The target is a helix-turn-helix domain-containing protein from Terrisporobacter, possibly just one domain of it. The site spans helices and adjoining loops, where phenylalanines and leucines lie beside a tyrosine and several acidic side chains.

Target sequence: MKNNLKALRSKFDFTQQDIADYIGISKTTYQYKEAGEKQFKVNEAKKISELFNMTIDDIFFGEQVIFK

The binder is a nanobody, numbered sequentially rather than by an antibody scheme, and it starts as: QVQLQESGGGLVQAGGSLRLSCKASGILVSRLLMTWYRQAPGKERELVALIVVGGDTWTVDSVKGRFTISRDNVQNTVYLEMNNLKPEDTAVYYCNAIDTSLGLDYWGQGTQVTVSS

The two are predicted to dock like this:
Amino acid sequence: MKNNLKALRSKFDFTQQDIADYIGISKTTYQYKEAGEKQFKVNEAKKISELFNMTIDDIFFGEQVIFK
Amino acid sequence: QVQLQESGGGLVQAGGSLRLSCKASGILVSRLLMTWYRQAPGKERELVALIVVGGDTWTVDSVKGRFTISRDNVQNTVYLEMNNLKPEDTAVYYCNAIDTSLGLDYWGQGTQVTVSS
């Protein structure tokens, strides 16, 4: 399942390592989860929601976010 | 007009302390994701610390226990308290603010921190 996390991260110039460090997982594990090949744990999704001040639905289950 | 102005940098001996300030105008620090980054010469910029809108804080492992981010909503200022400084902390430190609702981010001009051995 695709999500908006890559777009959000890239828009605000966070690296994959930055987000991985923030939620406490390896960069490799983060890459699989961002690509939709593995699911984020509840606590990881909550931290990402807090980071971007957006709902889990908007980040992980919403329509594709397009920044202008 | 949005402006972020960092201050408080300088030259300090290893083991010393500094407090960096990021004074904001044109935005409220309480409503945005506020972040400190640093960049040493010849290296990529790295995330150091952040404070989310809800007030929770985070620091990268290399500075955990030594650096503390905080904000003062009345002064509209974000701080980075840096203790037990090491030569590898030498860098230009940048304040960043992110407005996810508008898709905008703002950067300060940076303040130099130099830690001598």

Every structure and every change in binding here comes from computation, not measurement. Each mutant is built on and compared with the best design so far, which I call the reference.

The first mutant is Gly103 to Leu in CDR3, where the glycine backbone hydrogen-bonds to target Lys11. This is predicted to improve binding. The leucine gives up that bond but lies against target Val65 and Phe67, while the binder's framework Tyr37 gains a hydrogen bond to the backbone of target Phe12. Covering hydrophobic surface that glycine cannot reach probably explains the gain. This becomes the reference.

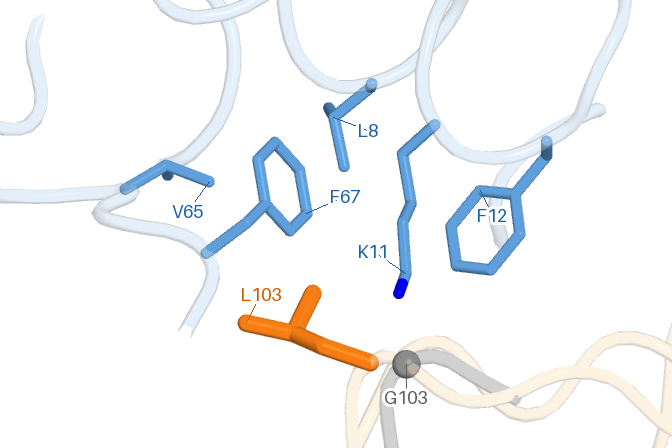
Gly103 to Leu near target Lys11, Val65 and Phe67, with the old residue gray, the new one orange and the target's residues blue. Dashes in these pictures mark polar contacts in a single prediction; the text goes by what most predictions agree on, which may be fewer bonds.

Next, Leu33 to Val in CDR1 is paired with Leu103 to Ile. Leu33 rests on target Phe14 and Leu51, and Leu103 on target Val65 and Phe67. Predicted affinity falls. Ile103 keeps both partners, but Val33 loses Phe14 and only grazes Leu51, so the shorter valine is the likelier cause. The reference stands.

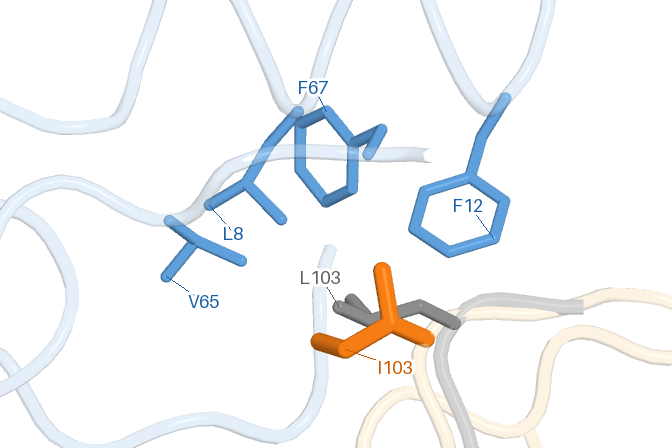
Leu103 to Ile beside target Val65 and Phe67.

Trp58 to Arg in CDR2 comes with Leu104 to Ile in CDR3. The tryptophan lies against target Asp21 and Tyr22, whereas Leu104 hardly reaches target Phe12. The mutant scores below the reference and is dropped. Both new residues keep the same neighbors, so the contacts explain little, though a flexible arginine may cover this surface less well than a ring.

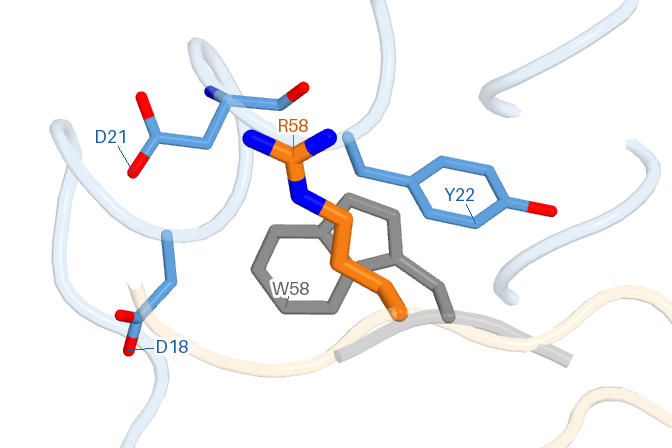
Trp58 to Arg with target Asp18, Asp21 and Tyr22.

Another mutant combines Trp58 to Lys with Thr100 to Glu. In CDR3, Thr100 nestles among target Phe12, Phe52 and Met54 and hydrogen-bonds to the Phe52 backbone. The pair is predicted to impair binding severely, and no reliable complex emerges. Burying a carboxylate among hydrophobic groups should be costly, but losing the ring at 58 could also contribute. Neither replacement is kept.

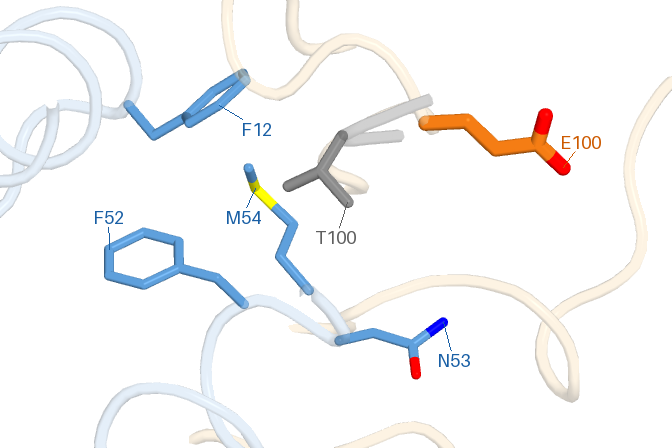
Thr100 to Glu, laid onto the reference pose, near target Phe12, Phe52 and Met54.

In CDR2, Leu50 to Trp is tried with Val52 to Ile. The leucine touches target Phe14 and Leu51, and the valine target Glu50 and Leu51. Predicted affinity rises. Trp50 keeps the leucine's partners and extends to target Asp18 and Tyr22, while Ile52 keeps the valine's. Elsewhere in the binder, Thr35 meets target Phe14, and Asp56 hydrogen-bonds to target Tyr22 and is no longer close to the like charge of target Glu50. Fuller packing is a plausible reason, though the credit cannot be divided. Both replacements enter the reference.

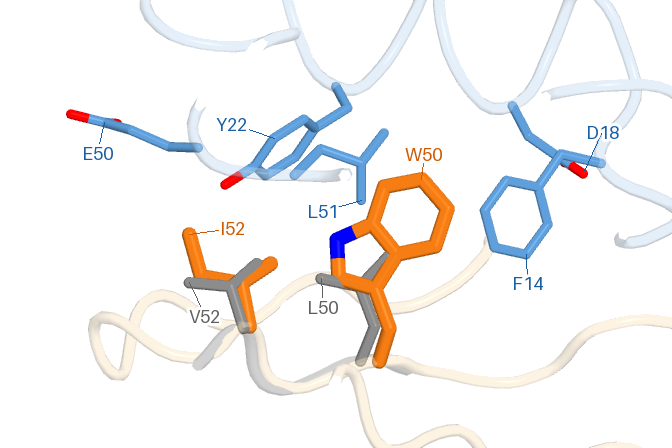
Leu50 to Trp and Val52 to Ile against target Phe14, Asp18, Tyr22, Glu50 and Leu51.

Trp58 to Arg is now paired with Leu104 to Met. Here Trp58 contacts target Asp18 and Tyr22 and hydrogen-bonds to target Asp21, while Leu104 still just brushes target Phe12. This mutant scores far below the reference and is discarded. Arg58 forms salt bridges to both aspartates, and Met104 stays peripheral. Exposed salt bridges often barely repay the cost of shedding water, so they may not make up for the ring, although the methionine could share the blame.

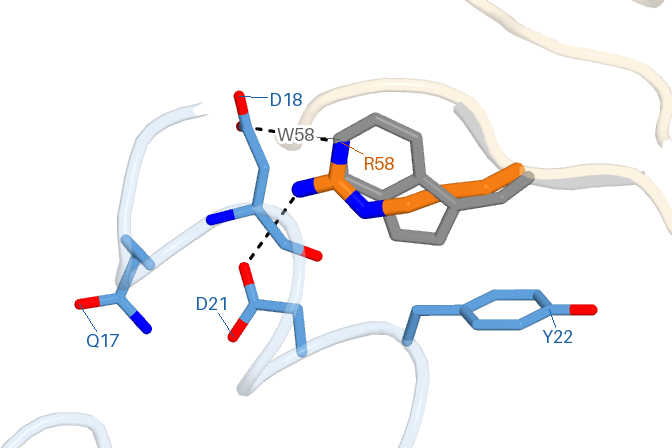
Arg replacing Trp58 near target Asp18, Asp21 and Tyr22.

Gly54 to Glu changes a CDR2 residue with no lasting target contact, and Trp58 to Tyr changes the ring on target Asp18, Asp21 and Tyr22. Predicted affinity is essentially unchanged. Tyr58 contacts all three and hydrogen-bonds to both aspartates, but Glu54 sits against target Glu50. A gain may be offset by that repulsion. The reference stays.

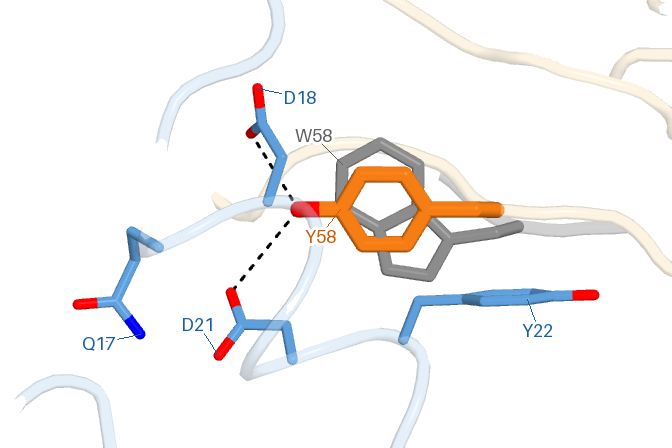
Trp58 to Tyr beside target Asp18, Asp21 and Tyr22.

Asp56 to Val in CDR2 accompanies Leu103 to Trp. The aspartate touches and hydrogen-bonds to target Tyr22, and the leucine now rests on target Phe67. The mutant scores level with the reference and is not adopted. Val56 keeps the contact without the bond, while Trp103 adds target Ala7 and Leu8. These effects may cancel, or both may be small.

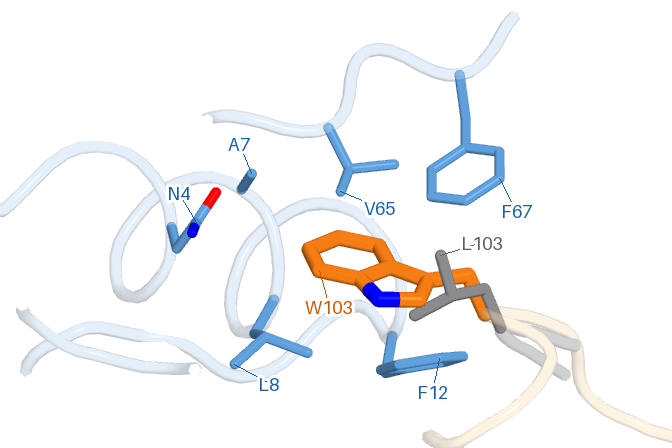
Leu103 to Trp near target Ala7, Leu8 and Phe67.

Then comes Val53 to Glu, at a CDR2 position touching target Asn53, with Leu103 to Phe, at the contact with target Phe67. Together they are predicted to impair binding, so neither stays. Glu53 hydrogen-bonds to the asparagine, and Phe103 adds target Ala7, Leu8 and Lys11. These extra contacts do not explain the loss, though more negative charge may be unwelcome at an acidic site.

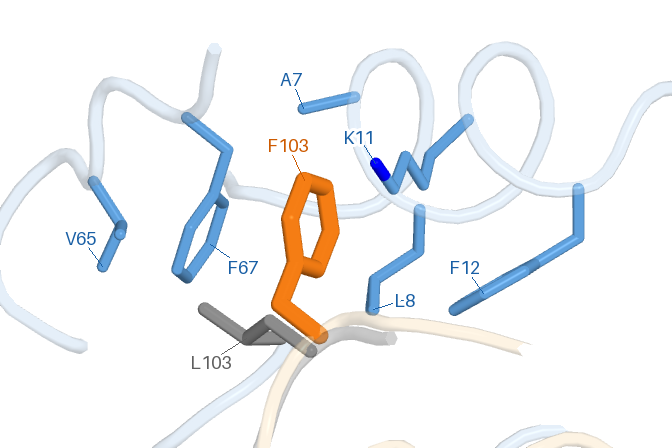
Leu103 to Phe among target Ala7, Leu8, Lys11 and Phe67.

Trp50 to Leu is combined with Thr100 to Ala. Trp50 spans target Phe14, Asp18, Tyr22 and Leu51, while Thr100 touches target Phe52 and Met54 and bonds to the Phe52 backbone. Predicted affinity holds steady, and the reference is unchanged. Leu50 loses Asp18 and Tyr22, while Ala100 loses the hydrogen bond but picks up target Phe12. That bond looks dispensable, and the alanine may be compensating for the smaller residue at 50.

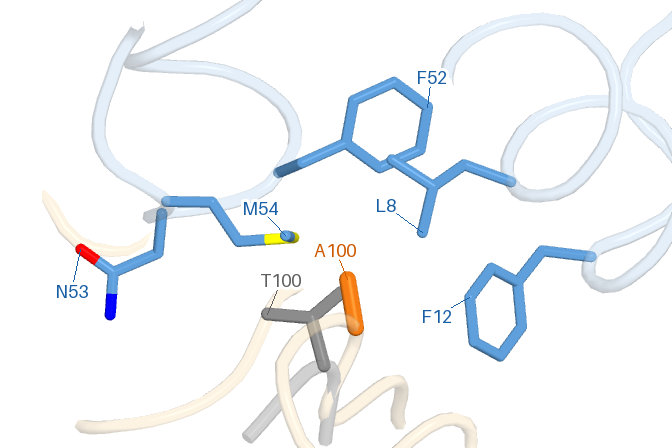
Thr100 to Ala near target Phe12, Phe52 and Met54.

Ile52 to Glu and Trp58 to Glu alter residues lying on target Glu50 and Leu51, and on target Asp18, Asp21 and Tyr22, respectively. Predicted affinity falls sharply, leaving no trustworthy pose. Each replacement would trade a hydrophobic side chain for an acid facing target acids, so repulsion and lost packing are both likely. The mutant is rejected.

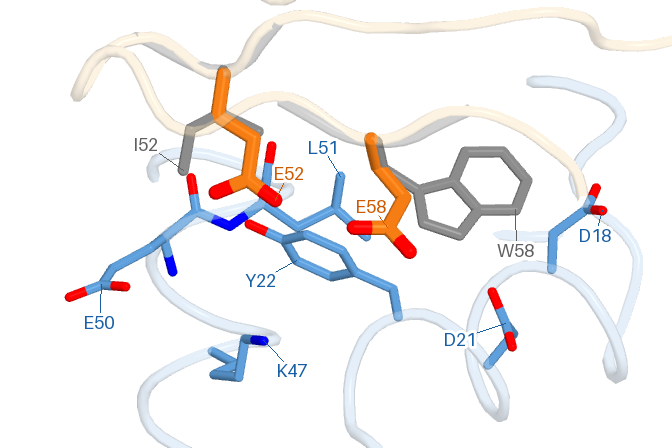
Ile52 to Glu and Trp58 to Glu, laid onto the reference pose, near target Asp18, Asp21, Tyr22, Glu50 and Leu51.

Asp56 to Ile, at the hydrogen bond to target Tyr22, goes with Thr100 to Leu, beside target Phe52 and Met54. The result scores far below the reference, with no dependable binding mode, and is set aside. Since valine at 56 appeared in a neutral mutant, I suspect that leucine is too large for position 100.

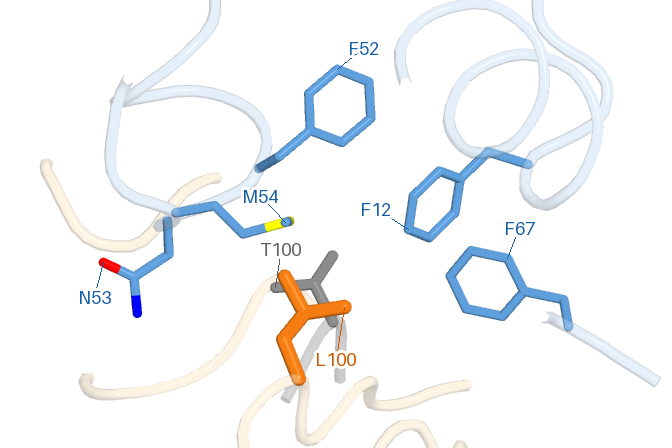
Thr100 to Leu near target Phe12, Phe52 and Met54.

Leu33 to Val returns, this time with Ile52 to Leu. The original residues share target Leu51, with Leu33 also on target Phe14 and Ile52 on target Glu50. This is predicted to impair binding and is not kept. Leu52 holds the same partners, but Val33 again loses Phe14, and the binder's Thr35 loses it too. The repeat strengthens the case that position 33 needs leucine's reach.

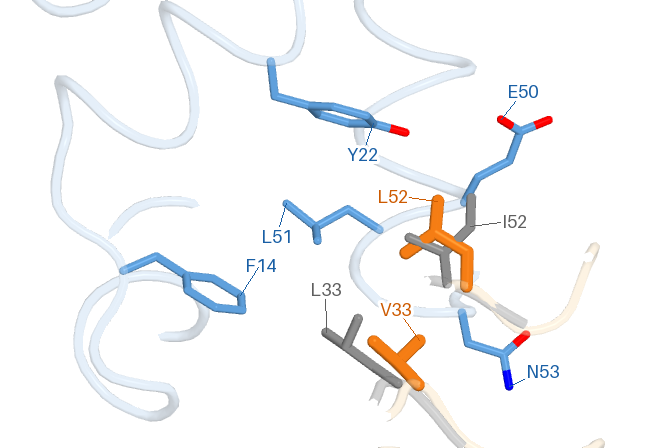
Ile52 to Leu and Leu33 to Val around target Phe14, Glu50 and Leu51.

Trp50 to Tyr swaps the ring covering target Phe14, Asp18, Tyr22 and Leu51, while Leu103 to Trp enlarges the residue on target Phe67. Predicted affinity falls steeply, so the reference remains. Tyr50 loses Asp18, and Trp103 spreads onto target Asn4, Ala7, Leu8 and Val65. Both Trp103 and the smaller Leu50 have appeared in neutral mutants, so tyrosine's hydroxyl or this particular combination may be the problem. The contacts do not settle it.

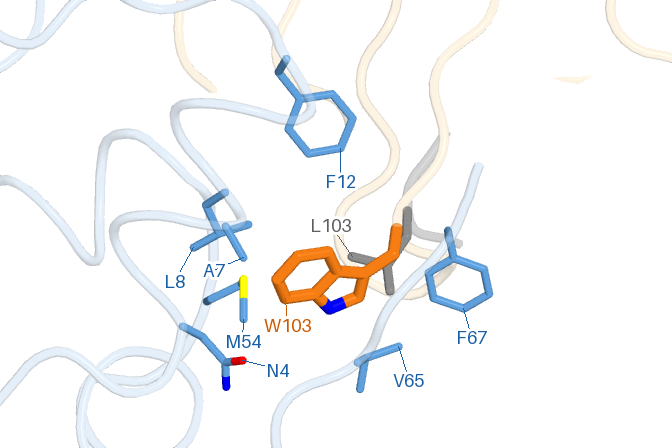
Leu103 to Trp with target Asn4, Ala7, Leu8, Val65 and Phe67.

In CDR1, Arg31 to His is paired with Thr35 to Ile. Arg31 only skims target Asn53, and Thr35 touches target Phe14. The mutant scores below the reference and is dropped. Both contacts persist, but binder Tyr37 loses its bond to the target Phe12 backbone and binder Leu47 leaves target Phe14. The larger isoleucine may be nudging these framework residues away.

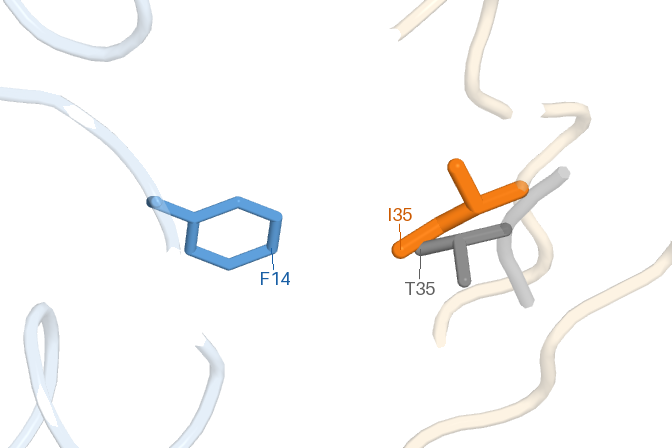
Thr35 to Ile against target Phe14.

Trp58 to Tyr and Thr100 to Ala now come together. Trp58 lies on target Asp18 and Tyr22 and bonds to target Asp21, while Thr100 sits by target Phe52 and Met54 with its backbone hydrogen bond. The combination is predicted to improve binding. Tyr58 keeps a ring on Tyr22 and hydrogen-bonds to both aspartates, and Ala100 tucks against target Phe12 and Phe52. Each was in a neutral mutant earlier, where its partner may have masked a benefit, but neither is tested alone. This is the new reference.

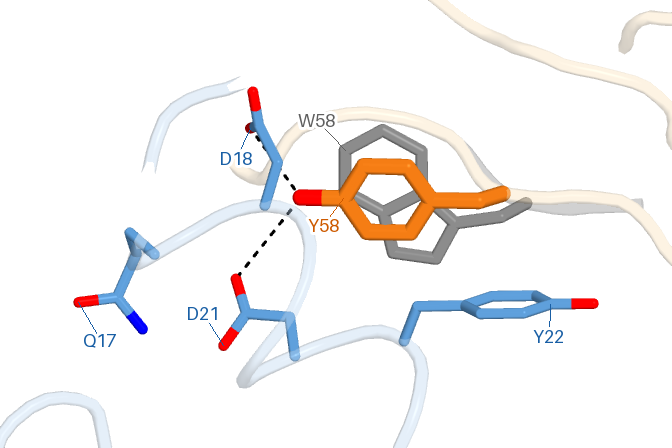
Tyr replacing Trp58 beside target Asp18, Asp21 and Tyr22.

Trp50 to Leu and Leu103 to Gly restore two starting residues, where Trp50 spans target Phe14, Asp18, Tyr22 and Leu51 and Leu103 meets target Phe67. Predicted affinity falls. Leu50 retains only Phe14 and Leu51, and Gly103 scarcely contacts anything. Lost packing is the likely reason, and the larger residues stay.

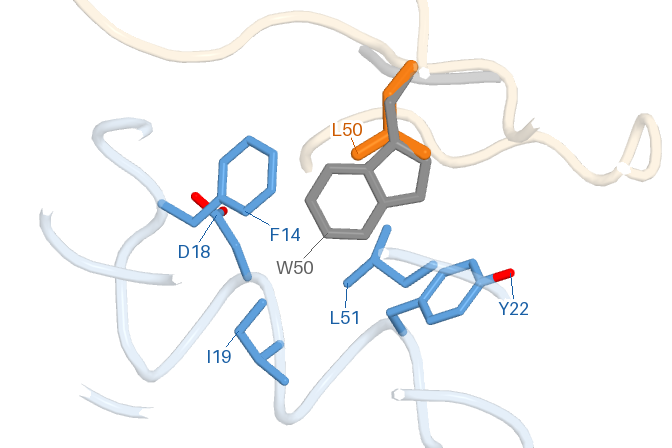
Trp50 to Leu near target Phe14, Asp18, Tyr22 and Leu51.

Val53 to His, next to target Asn53, is tried with Ala100 to Ile, against target Phe12 and Phe52. They are predicted to impair binding greatly and are discarded. His53 all but loses the asparagine. Ile100 adds target Leu8 and Met54, yet binder Ile98 leaves target Phe14 and Tyr58 loses its bond to target Asp21. Bulk at 100 may be wedging the interface apart.

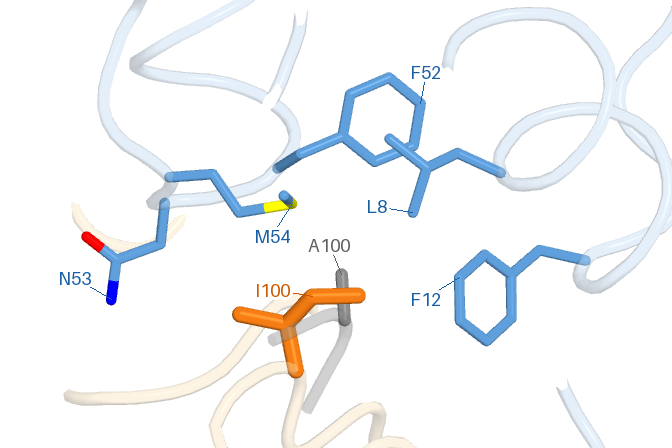
Ala100 to Ile among target Leu8, Phe12, Phe52 and Met54.

Thr57 to Met in CDR2 and Leu104 to Phe change residues that only graze target Tyr22 and Phe12, respectively. The mutant scores far below the reference, which is retained. Both new side chains remain marginal, so the contacts offer no explanation. An effect on the binder's own loops is possible.

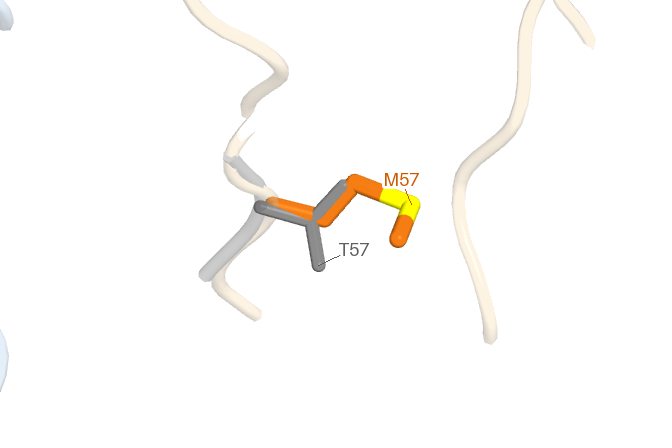
Thr57 to Met, with no target residue close enough to be drawn.

The best design overall carries Leu50 to Trp, Val52 to Ile, Trp58 to Tyr, Thr100 to Ala and Gly103 to Leu. It scores far above the start, and its interface is modelled with confidence.

Final sequence: QVQLQESGGGLVQAGGSLRLSCKASGILVSRLLMTWYRQAPGKERELVAWIIVGGDTYTVDSVKGRFTISRDNVQNTVYLEMNNLKPEDTAVYYCNAIDASLLLDYWGQGTQVTVSS

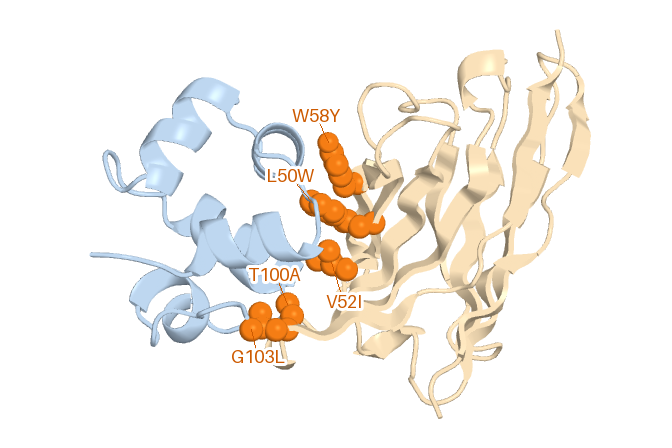
The whole final complex, with the target pale blue, the binder pale orange and the side chains that differ from the start as orange spheres.

For this target, the predictions favor a hydrophobic core around its Phe12, Phe14 and Leu51, supplied by binder Leu33, Leu47, Trp50, Ile52 and Ile98, with Thr35 alongside and Tyr37 bonding to the target backbone. Binder position 58 does best with an aromatic ring that can also hydrogen-bond to target Asp18 and Asp21, as tyrosine does. Position 100 suits a small residue such as alanine against target Phe12 and Phe52. Position 103 suits leucine on target Phe67, the only replacement tested alone, and larger rings there show no advantage.

The predictions argue against shortening binder Leu33, putting bulk or charge at 100, placing acids at 52 or 53, and trading the ring at 58 for any charged side chain, even a complementary one. Every mutant that replaces Leu104 also scores lower despite its slight contact, so it is safer left alone. Because these warnings come from paired replacements, those that recur deserve the most weight.